User: How can a nanobody grip a site where greasy side chains lie among charged ones, beside a strand whose backbone offers hydrogen bonds? My target is a FeoA domain protein from Eubacteriales.

Target: MPLLLAETGTSYTIVRICGSEKIKHYLESLGFIAGTAIVVVSKFNDYFLVNVKGSRIGIGREMAKRVIIR

Starting nanobody: EVQLVESGGGLVKPGGSLRLSCAASGFFADFLAVAWFRQAPGKEREFVSAITRSGSTHYARSVKGRFTISRDNAKNSLYLQMNSLRAEDTAVYYCAASLALLSYTNPRIYLYWGQGTLVTVSS

Co-folded model of the target and the binder:
């Protein structure tokens, strides 16, 4: 399912990134790599605050649609 | 495809002012952060200023109090008002845009970059 639909505080595993090669490379460079654990810390009106590899990163709704989790 | 185009660079005397503009094609409202960086000859690209989608502003210590960043969502534009210019402000100034919030001073978070506009501060 897309990260957009994740429950806050629950740990998920990144399955893949959807989108262009440019978007995929970009998100992977920020730590969004398949097999990595991810937690949505908070949901705000304009972005999702996530924890990936110990880093807190804000991403918008469009990017949260492209991160596929299980 | 997103394109960023800077303008407003030029020659100015020390103590003078310039206003830089960055026009974005498409998606301006989707950027979580937009920023100015600069690169002087023989030096690495350095952070100047950023503004987040929520309106929070950030400045490098060397420009704080002299430079003001602003954005106009209706015009898909980012601005940098530069006052009290000094010789050390001479550089190519780049506009950059990010789809993520992380360390806004790190150029790696910025996905889109303009071609740059030259600012020369000289007598």
């Amino acid at each position: 399912m897309p990260l957009l639909l994740a429950e806050t505080g629950t740990s998920y595993t990144i399955v893949r990134i959807c989108g262009s090669e440019k978007i995929k490379h970009y998100l992977e460079s920020l730590g969004f790599i398949a097999g990595t654990a991810i937690v949505v810390v908070s949901k705000f009106n304009d972005y999702f605050l996530v924890n990936v590899k110990g880093s807190r990163i804000g991403i918008g709704r469009e990017m949260a649609k492209r991160v596929i989790i299980r | 495809e997103v394109q960023l185009v800077e303008s407003g660079g030029g020659l100015v005397k020390p103590g003078g002012s310039l206003r830089l503009s960055c026009a974005a094609s498409g998606f301006f409202a989707d950027f979580l952060a937009v920023a100015w960086f600069r690169q002087a000859p023989g030096k690495e690209r350095e952070f100047v200023s950023a503004i987040t989608r929520s309106g929070s502003t950030h400045y490098a210590r060397s420009v704080k109090g002299r430079f003001t960043i602003s954005r106009d969502n209706a015009k898909n534009s980012l601005y940098l008002q530069m006052n009290s210019l000094r010789a050390e402000d001479t550089a190519v100034y780049y506009c950059a845009a990010s789809l993520a919030l992380l360390s806004y001073t790190n150029p790696r978070i910025y996905l889109y970059w303009g071609q740059g506009t030259l600012v020369t501060v000289s007598s």

Model: It has to cover the nonpolar surface while leaving polar groups a partner or access to water. Here the binder's CDR3 reaches from the target's helical Lys22 and Tyr26 to its strand residue Gly58, while CDR1 and CDR2 meet the target loop holding Asp46 and Tyr47. Numbering is sequential along each chain, with no antibody scheme. All structures and outcomes are computed rather than measured, so they may be mistaken.

User: Weaker or stronger: the binder with L32H, R53K and L99V?

Model: Much weaker, by prediction. In the parent, the best design so far, Leu32 rests against target Tyr47 and Ile59, Arg53 hydrogen-bonds to the backbone of target Asp46, and Leu99 meets target Tyr26 and Met63. The variant cannot be placed reliably, and no single mutation can be blamed.

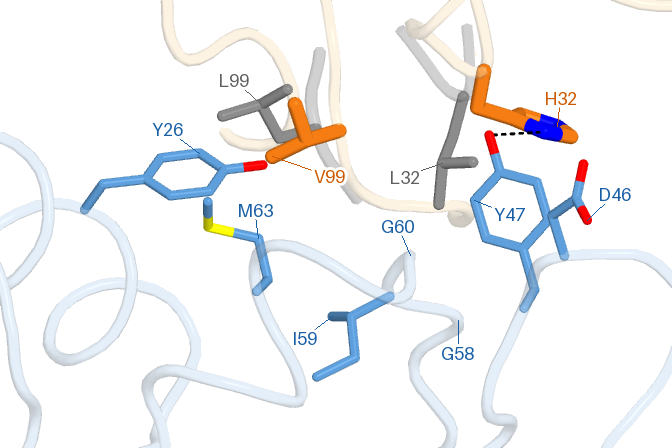
L99V and L32H near target Tyr26, Tyr47, Ile59 and Met63, with old side chains gray, new ones orange and target residues blue. Here and below, any dashes link polar atoms that lie close in one sampled model; only those that persist from model to model count as bonds in the text.

User: How do L32D, I109V and L111I alter recognition of the target?

Model: Predicted recognition worsens greatly, and no dependable binding arrangement emerges. Two mutations are conservative changes beside target Tyr26, while L32D puts a charge where leucine lay against target Tyr47 and Ile59. That makes aspartate the chemical suspect, though this variant does not isolate it.

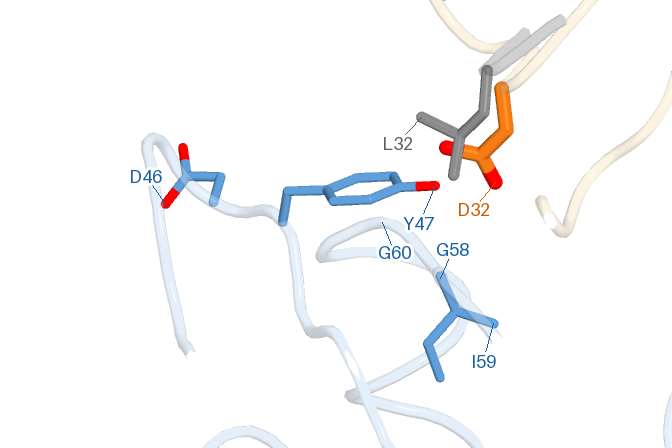
L32D with target Asp46, Tyr47 and Ile59.

User: Does L32E alone confer improved recognition?

Model: No, predicted recognition worsens, and the binder's placement becomes uncertain. Glutamate probably pays to shed water at leucine's nonpolar contact, and nearby target Asp46 may repel it.

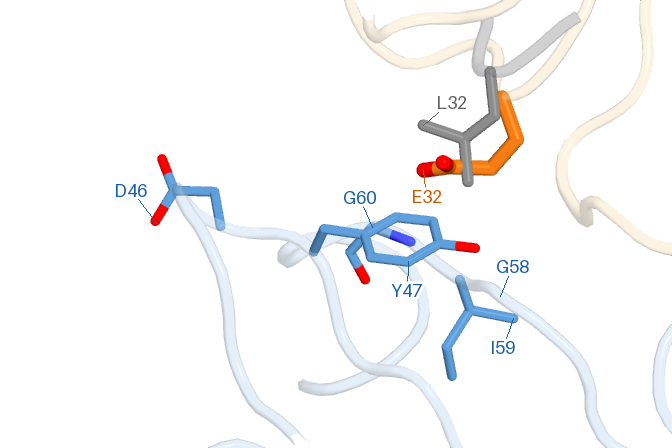
L32E with target Asp46, Tyr47 and Ile59.

User: I only have budget for variants that improve binding. Does L32S qualify?

Model: It doesn't; predicted binding goes down. Serine touches and hydrogen-bonds to target Tyr47 but gives up leucine's contact with target Ile59. Other contacts shift too, with binder Leu101 leaving that tyrosine. The new hydrogen bond apparently cannot replace the nonpolar packing.

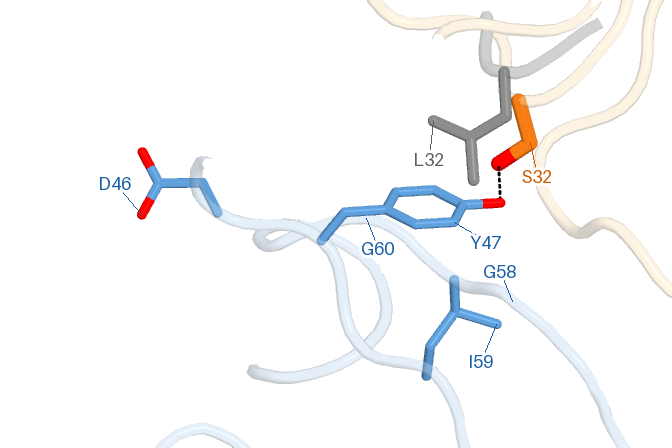
L32S with target Tyr47, Gly58 and Ile59.

User: Does combining R53Q, L101I and L111D raise, lower or preserve binding?

Model: It lowers predicted binding sharply, leaving no trustworthy complex. In the parent, Arg53 meets target Asp46, Leu101 lies against target Tyr47 and Gly58, and Leu111 against target Lys22 and Tyr26. Replacing that last leucine with a charge is the harshest change, but any of the mutations could contribute.

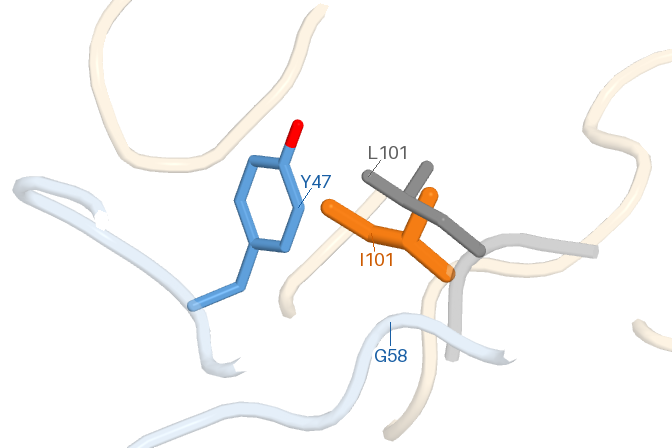
L101I with target Tyr47 and Gly58.

User: Does S54M do anything to binding at all?

Model: Not really; it is predicted to be neutral. Binder Ser54 only grazes target Asp46, and methionine merely brushes target Phe44, while binder Arg53 loses some packing. The position seems too peripheral for added bulk to pay, and the parent stays.

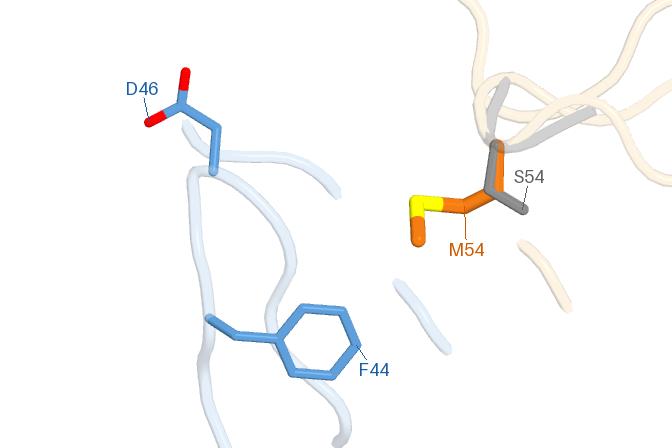
S54M with target Phe44 and Asp46.

User: Weaker or stronger: the binder with S98R?

Model: Far weaker in the prediction. Binder Ser98 hydrogen-bonds to target Tyr26, whereas the arginine variant finds no convincing fit. A long, charged side chain probably cannot occupy the space that suits a small hydroxyl.

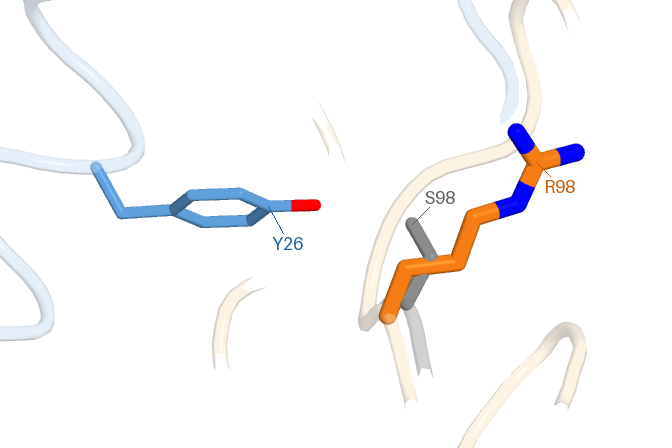
S98R with target Tyr26.

User: How does A100V alter the way the binder recognises the target?

Model: Predicted recognition improves. Binder Ala100 offers a backbone hydrogen bond to target Tyr26; valine instead nestles against target Tyr26, Leu30 and Ile57, and binder Leu99 gains contact with the same tyrosine. The extra methyl groups plausibly fill a hydrophobic hollow between helix and strand. This variant becomes the parent.

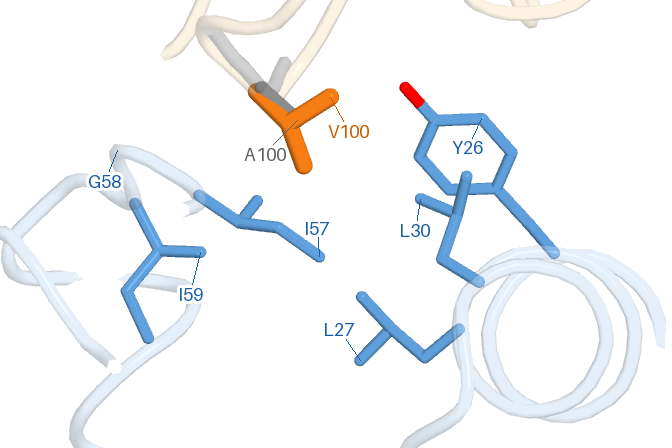
A100V with target Tyr26, Leu27, Leu30 and Ile57.

User: Do D30S, S54G and L101S together confer improved recognition?

Model: No, computed recognition worsens. Binder positions 30 and 54 lose only glancing contacts. Binder Ser101 keeps the backbone hydrogen bond with target Gly58 but no longer reaches target Tyr47. The binder also loses Arg53's hydrogen bond to target Asp46 and Tyr112's contact with target Lys22. Removing leucine's bulk may be the cost, though the mutations are not separated.

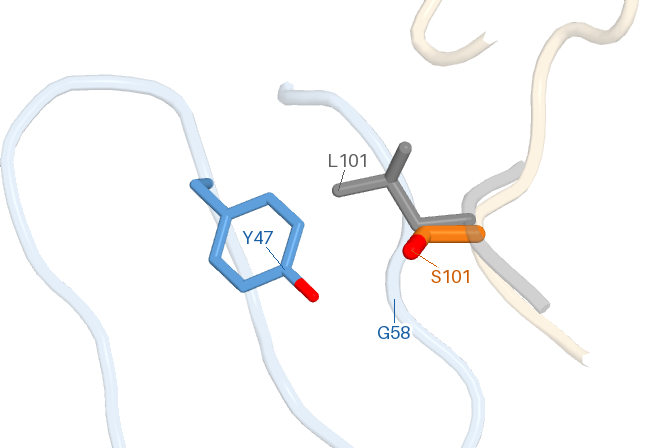
L101S with target Tyr47 and Gly58.

User: Does R53K qualify for a budget reserved for better binders?

Model: It doesn't; predicted binding is flat. Lysine stays against target Asp46 but loses arginine's hydrogen bond to its backbone, suggesting that this bond is worth little. The parent keeps arginine.

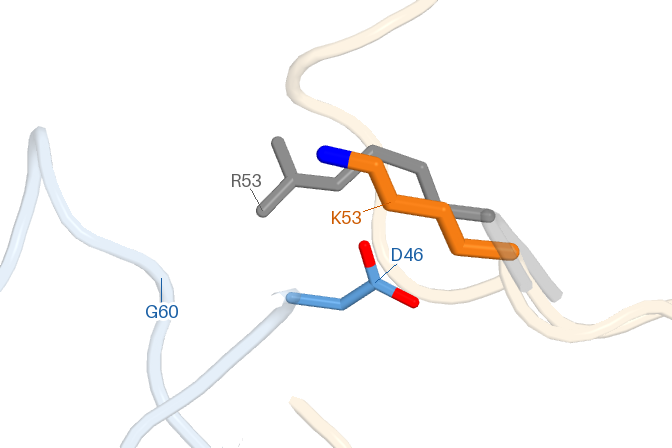
R53K with target Asp46 and Gly60.

User: Tell me whether L111I raises, lowers or preserves binding.

Model: It raises predicted binding. Isoleucine lies against target Lys22 and Tyr26 just as leucine does, and binder Glu1 even loses a salt bridge to that lysine, so the contacts don't explain the gain. Branching nearer the backbone may simply fit better. L111I joins A100V in the parent.

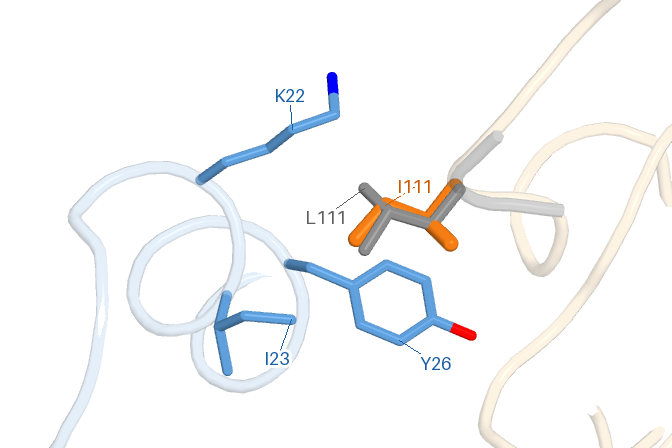
L111I with target Lys22, Ile23 and Tyr26.

User: Do D30S, R108K and I109V do anything to binding?

Model: Not really; the set is computed to be neutral and is not kept. Binder position 30 has no lasting contact either way. Binder Lys108 gives up arginine's hydrogen bond to the backbone of target Ser29 and only skims target Tyr26. Binder Val109 keeps its bond to that tyrosine through the backbone, which either side chain allows.

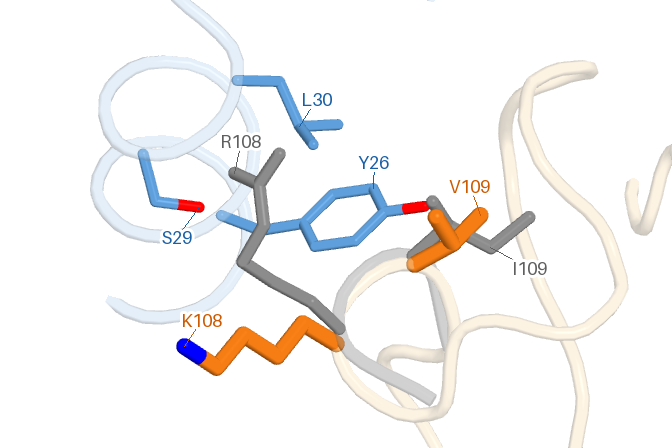
R108K and I109V with target Tyr26, Ser29 and Leu30.

User: Weaker or stronger: the binder with I111R?

Model: It is predicted to be much weaker, with no reliable docking. Binder Ile111 sits against target Lys22 and Tyr26, so arginine would replace a compact nonpolar contact and bring positive charge toward a lysine. Both could hurt.

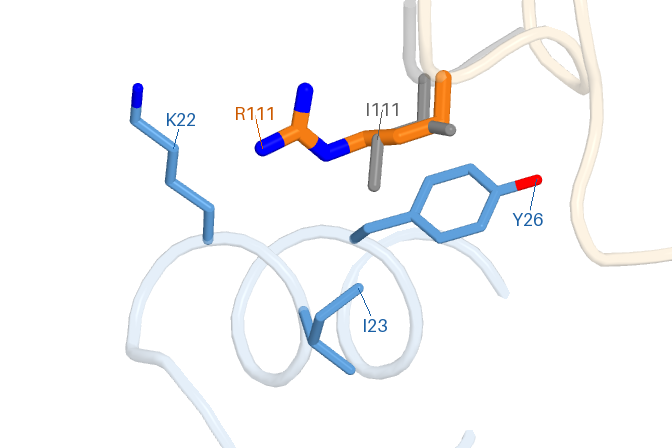
I111R with target Lys22, Ile23 and Tyr26.

User: How does S98N alter recognition?

Model: Modelled recognition worsens greatly. Asparagine hardly meets target Tyr26, and serine's hydrogen bond is gone. The disturbance spreads: binder Leu99 loses its hold on that tyrosine, binder Leu102 leaves target Ile57, and binder Asp30 approaches the like-charged target Glu62. Even a modestly larger polar residue seems to displace the loop.

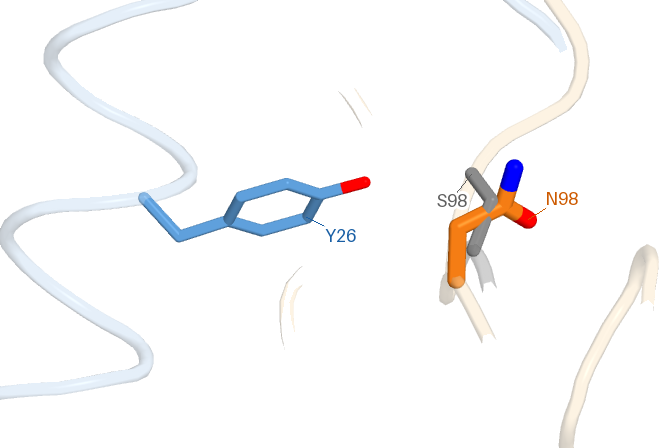
S98N with target Tyr26.

User: Does R108K alone confer improved recognition?

Model: No; predicted recognition is essentially unaffected. Lysine again trades the hydrogen bond to target Ser29 for a faint touch on target Tyr26. That bond appears dispensable, perhaps because water can replace it, and the parent is unchanged.

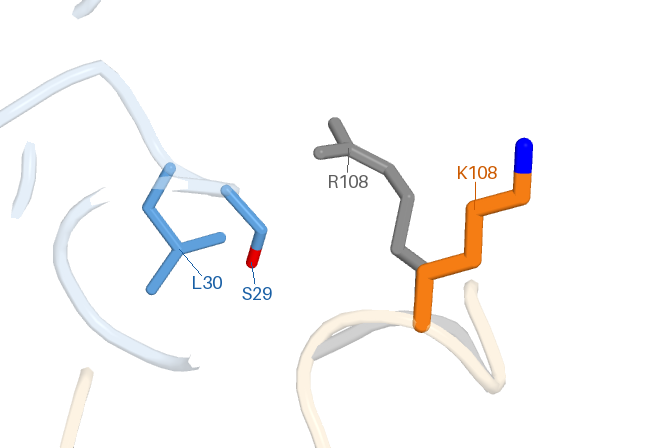
R108K with target Ser29 and Leu30.

User: If I pay only for improved binding, does S98I qualify?

Model: It doesn't; expected binding falls steeply. Isoleucine has no hydroxyl to offer target Tyr26 and scarcely contacts it, and binder Leu99 loses its backbone bond to that residue. With charged, polar and nonpolar replacements all faring badly, serine's small size and hydroxyl probably matter together.

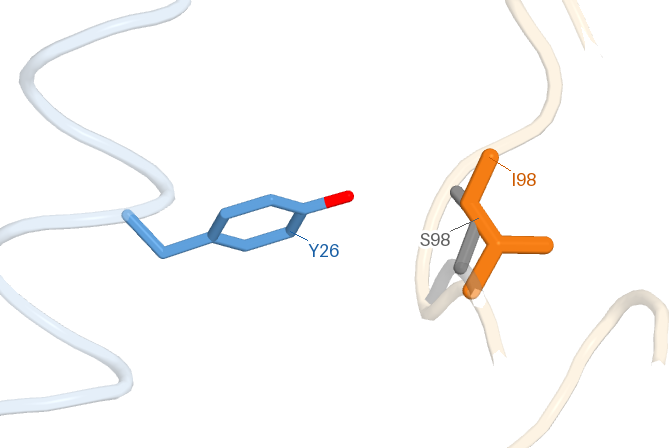
S98I with target Tyr26.

User: Do T52S, R53K and I109V together raise, lower or preserve binding?

Model: They raise predicted binding, though the contacts don't show why. Binder position 52 has no persistent target contact before or after, Lys53 only brushes target Asp46, and Val109 keeps the backbone bond to target Tyr26. Binder Leu101 even loses packing against target Gly58. R53K and I109V each appear in earlier neutral variants, but T52S is never isolated, so the credit belongs to the set. All three enter the parent.

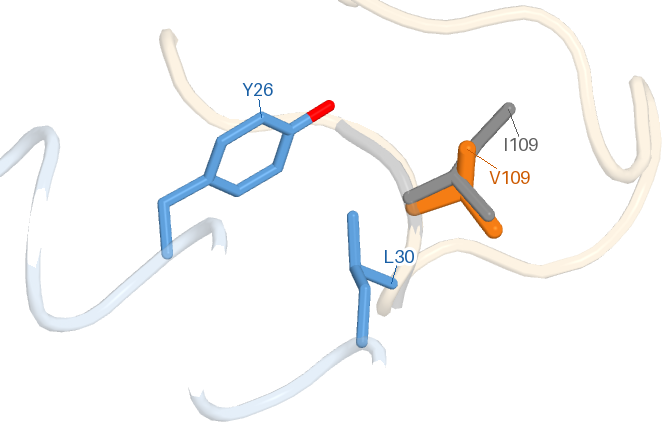
I109V with target Tyr26 and Leu30.

User: Does I111D do anything to binding at all?

Model: Yes, it weakens predicted binding severely, and no credible complex forms. Aspartate might seem a partner for target Lys22, but it removes isoleucine's packing against that residue and target Tyr26. Since both charges fare badly here, the site probably favors hydrocarbon against the lysine's methylene chain and the aromatic ring.

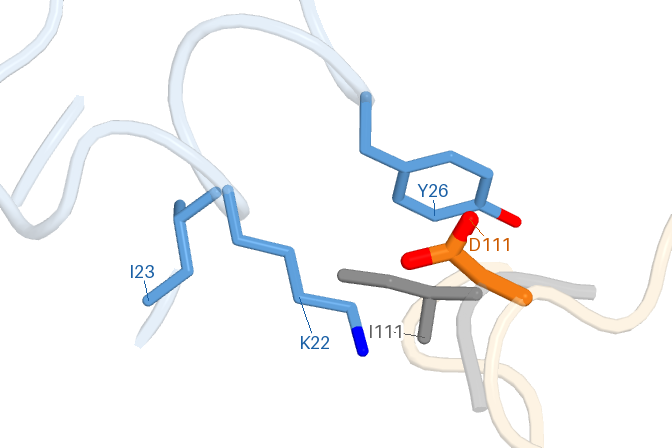
I111D with target Lys22, Ile23 and Tyr26.

User: Weaker or stronger: the binder with L32N, V100D and R108Y?

Model: Far weaker by prediction, with its position on the target unresolved. In the parent, Leu32 touches target Ile59, Val100 sits among target Tyr26, Leu30 and Ile57, and Arg108 just skims that tyrosine. Burying aspartate in valine's place is probably costly, as is making position 32 polar, but their shares are unknown. The parent stands.

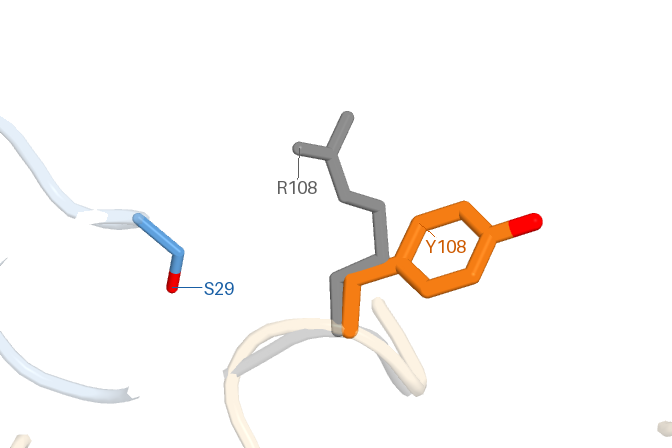
R108Y near target Ser29, with the variant overlaid on the parent's pose.

User: Which design comes out best overall?

Model: The one carrying T52S, R53K, A100V, I109V and L111I. It is predicted to bind far better than the starting nanobody, and its interface is modelled with confidence.

Final nanobody: EVQLVESGGGLVKPGGSLRLSCAASGFFADFLAVAWFRQAPGKEREFVSAISKSGSTHYARSVKGRFTISRDNAKNSLYLQMNSLRAEDTAVYYCAASLVLLSYTNPRVYIYWGQGTLVTVSS

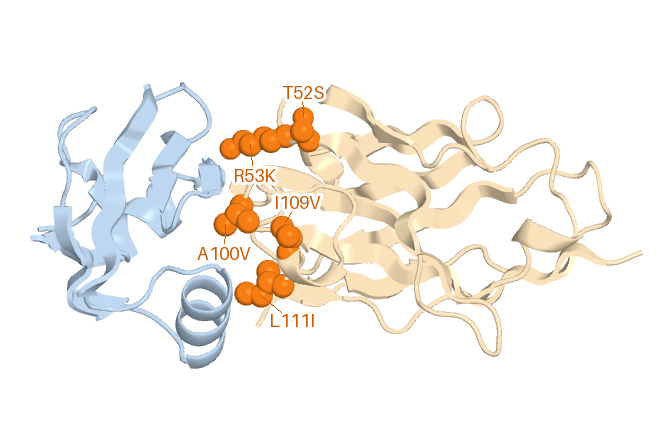
The whole final complex, with the target pale blue, the binder pale orange and side chains that differ from the start as orange spheres.

User: What does this target want from a binder?

Model: The predictions favor a largely nonpolar CDR3 fitted around target Tyr26. That tyrosine takes hydrogen bonds from the binder's small Ser98 and from the backbone at Leu99 and Val109. Compact, branched hydrocarbon suits the surfaces around it: binder Val100 toward target Leu30 and Ile57, and binder Ile111 toward target Lys22, which binder Tyr112 also touches.

Along the strand, binder Leu101 pairs its backbone with target Gly58 and covers target Tyr47, binder Leu102 meets target Ile57, and binder Leu32 supplies a hydrophobic contact with target Ile59. Binder positions 53, 54 and 108 look more forgiving, and the hydrogen bonds from 53 and 108 seem to add little.

The predictions argue against enlarging binder Ser98, making position 32 polar, or putting either charge at 111. Less directly, since the evidence comes from combined mutations, they also discourage a charge at 100 or a small polar side chain at 101.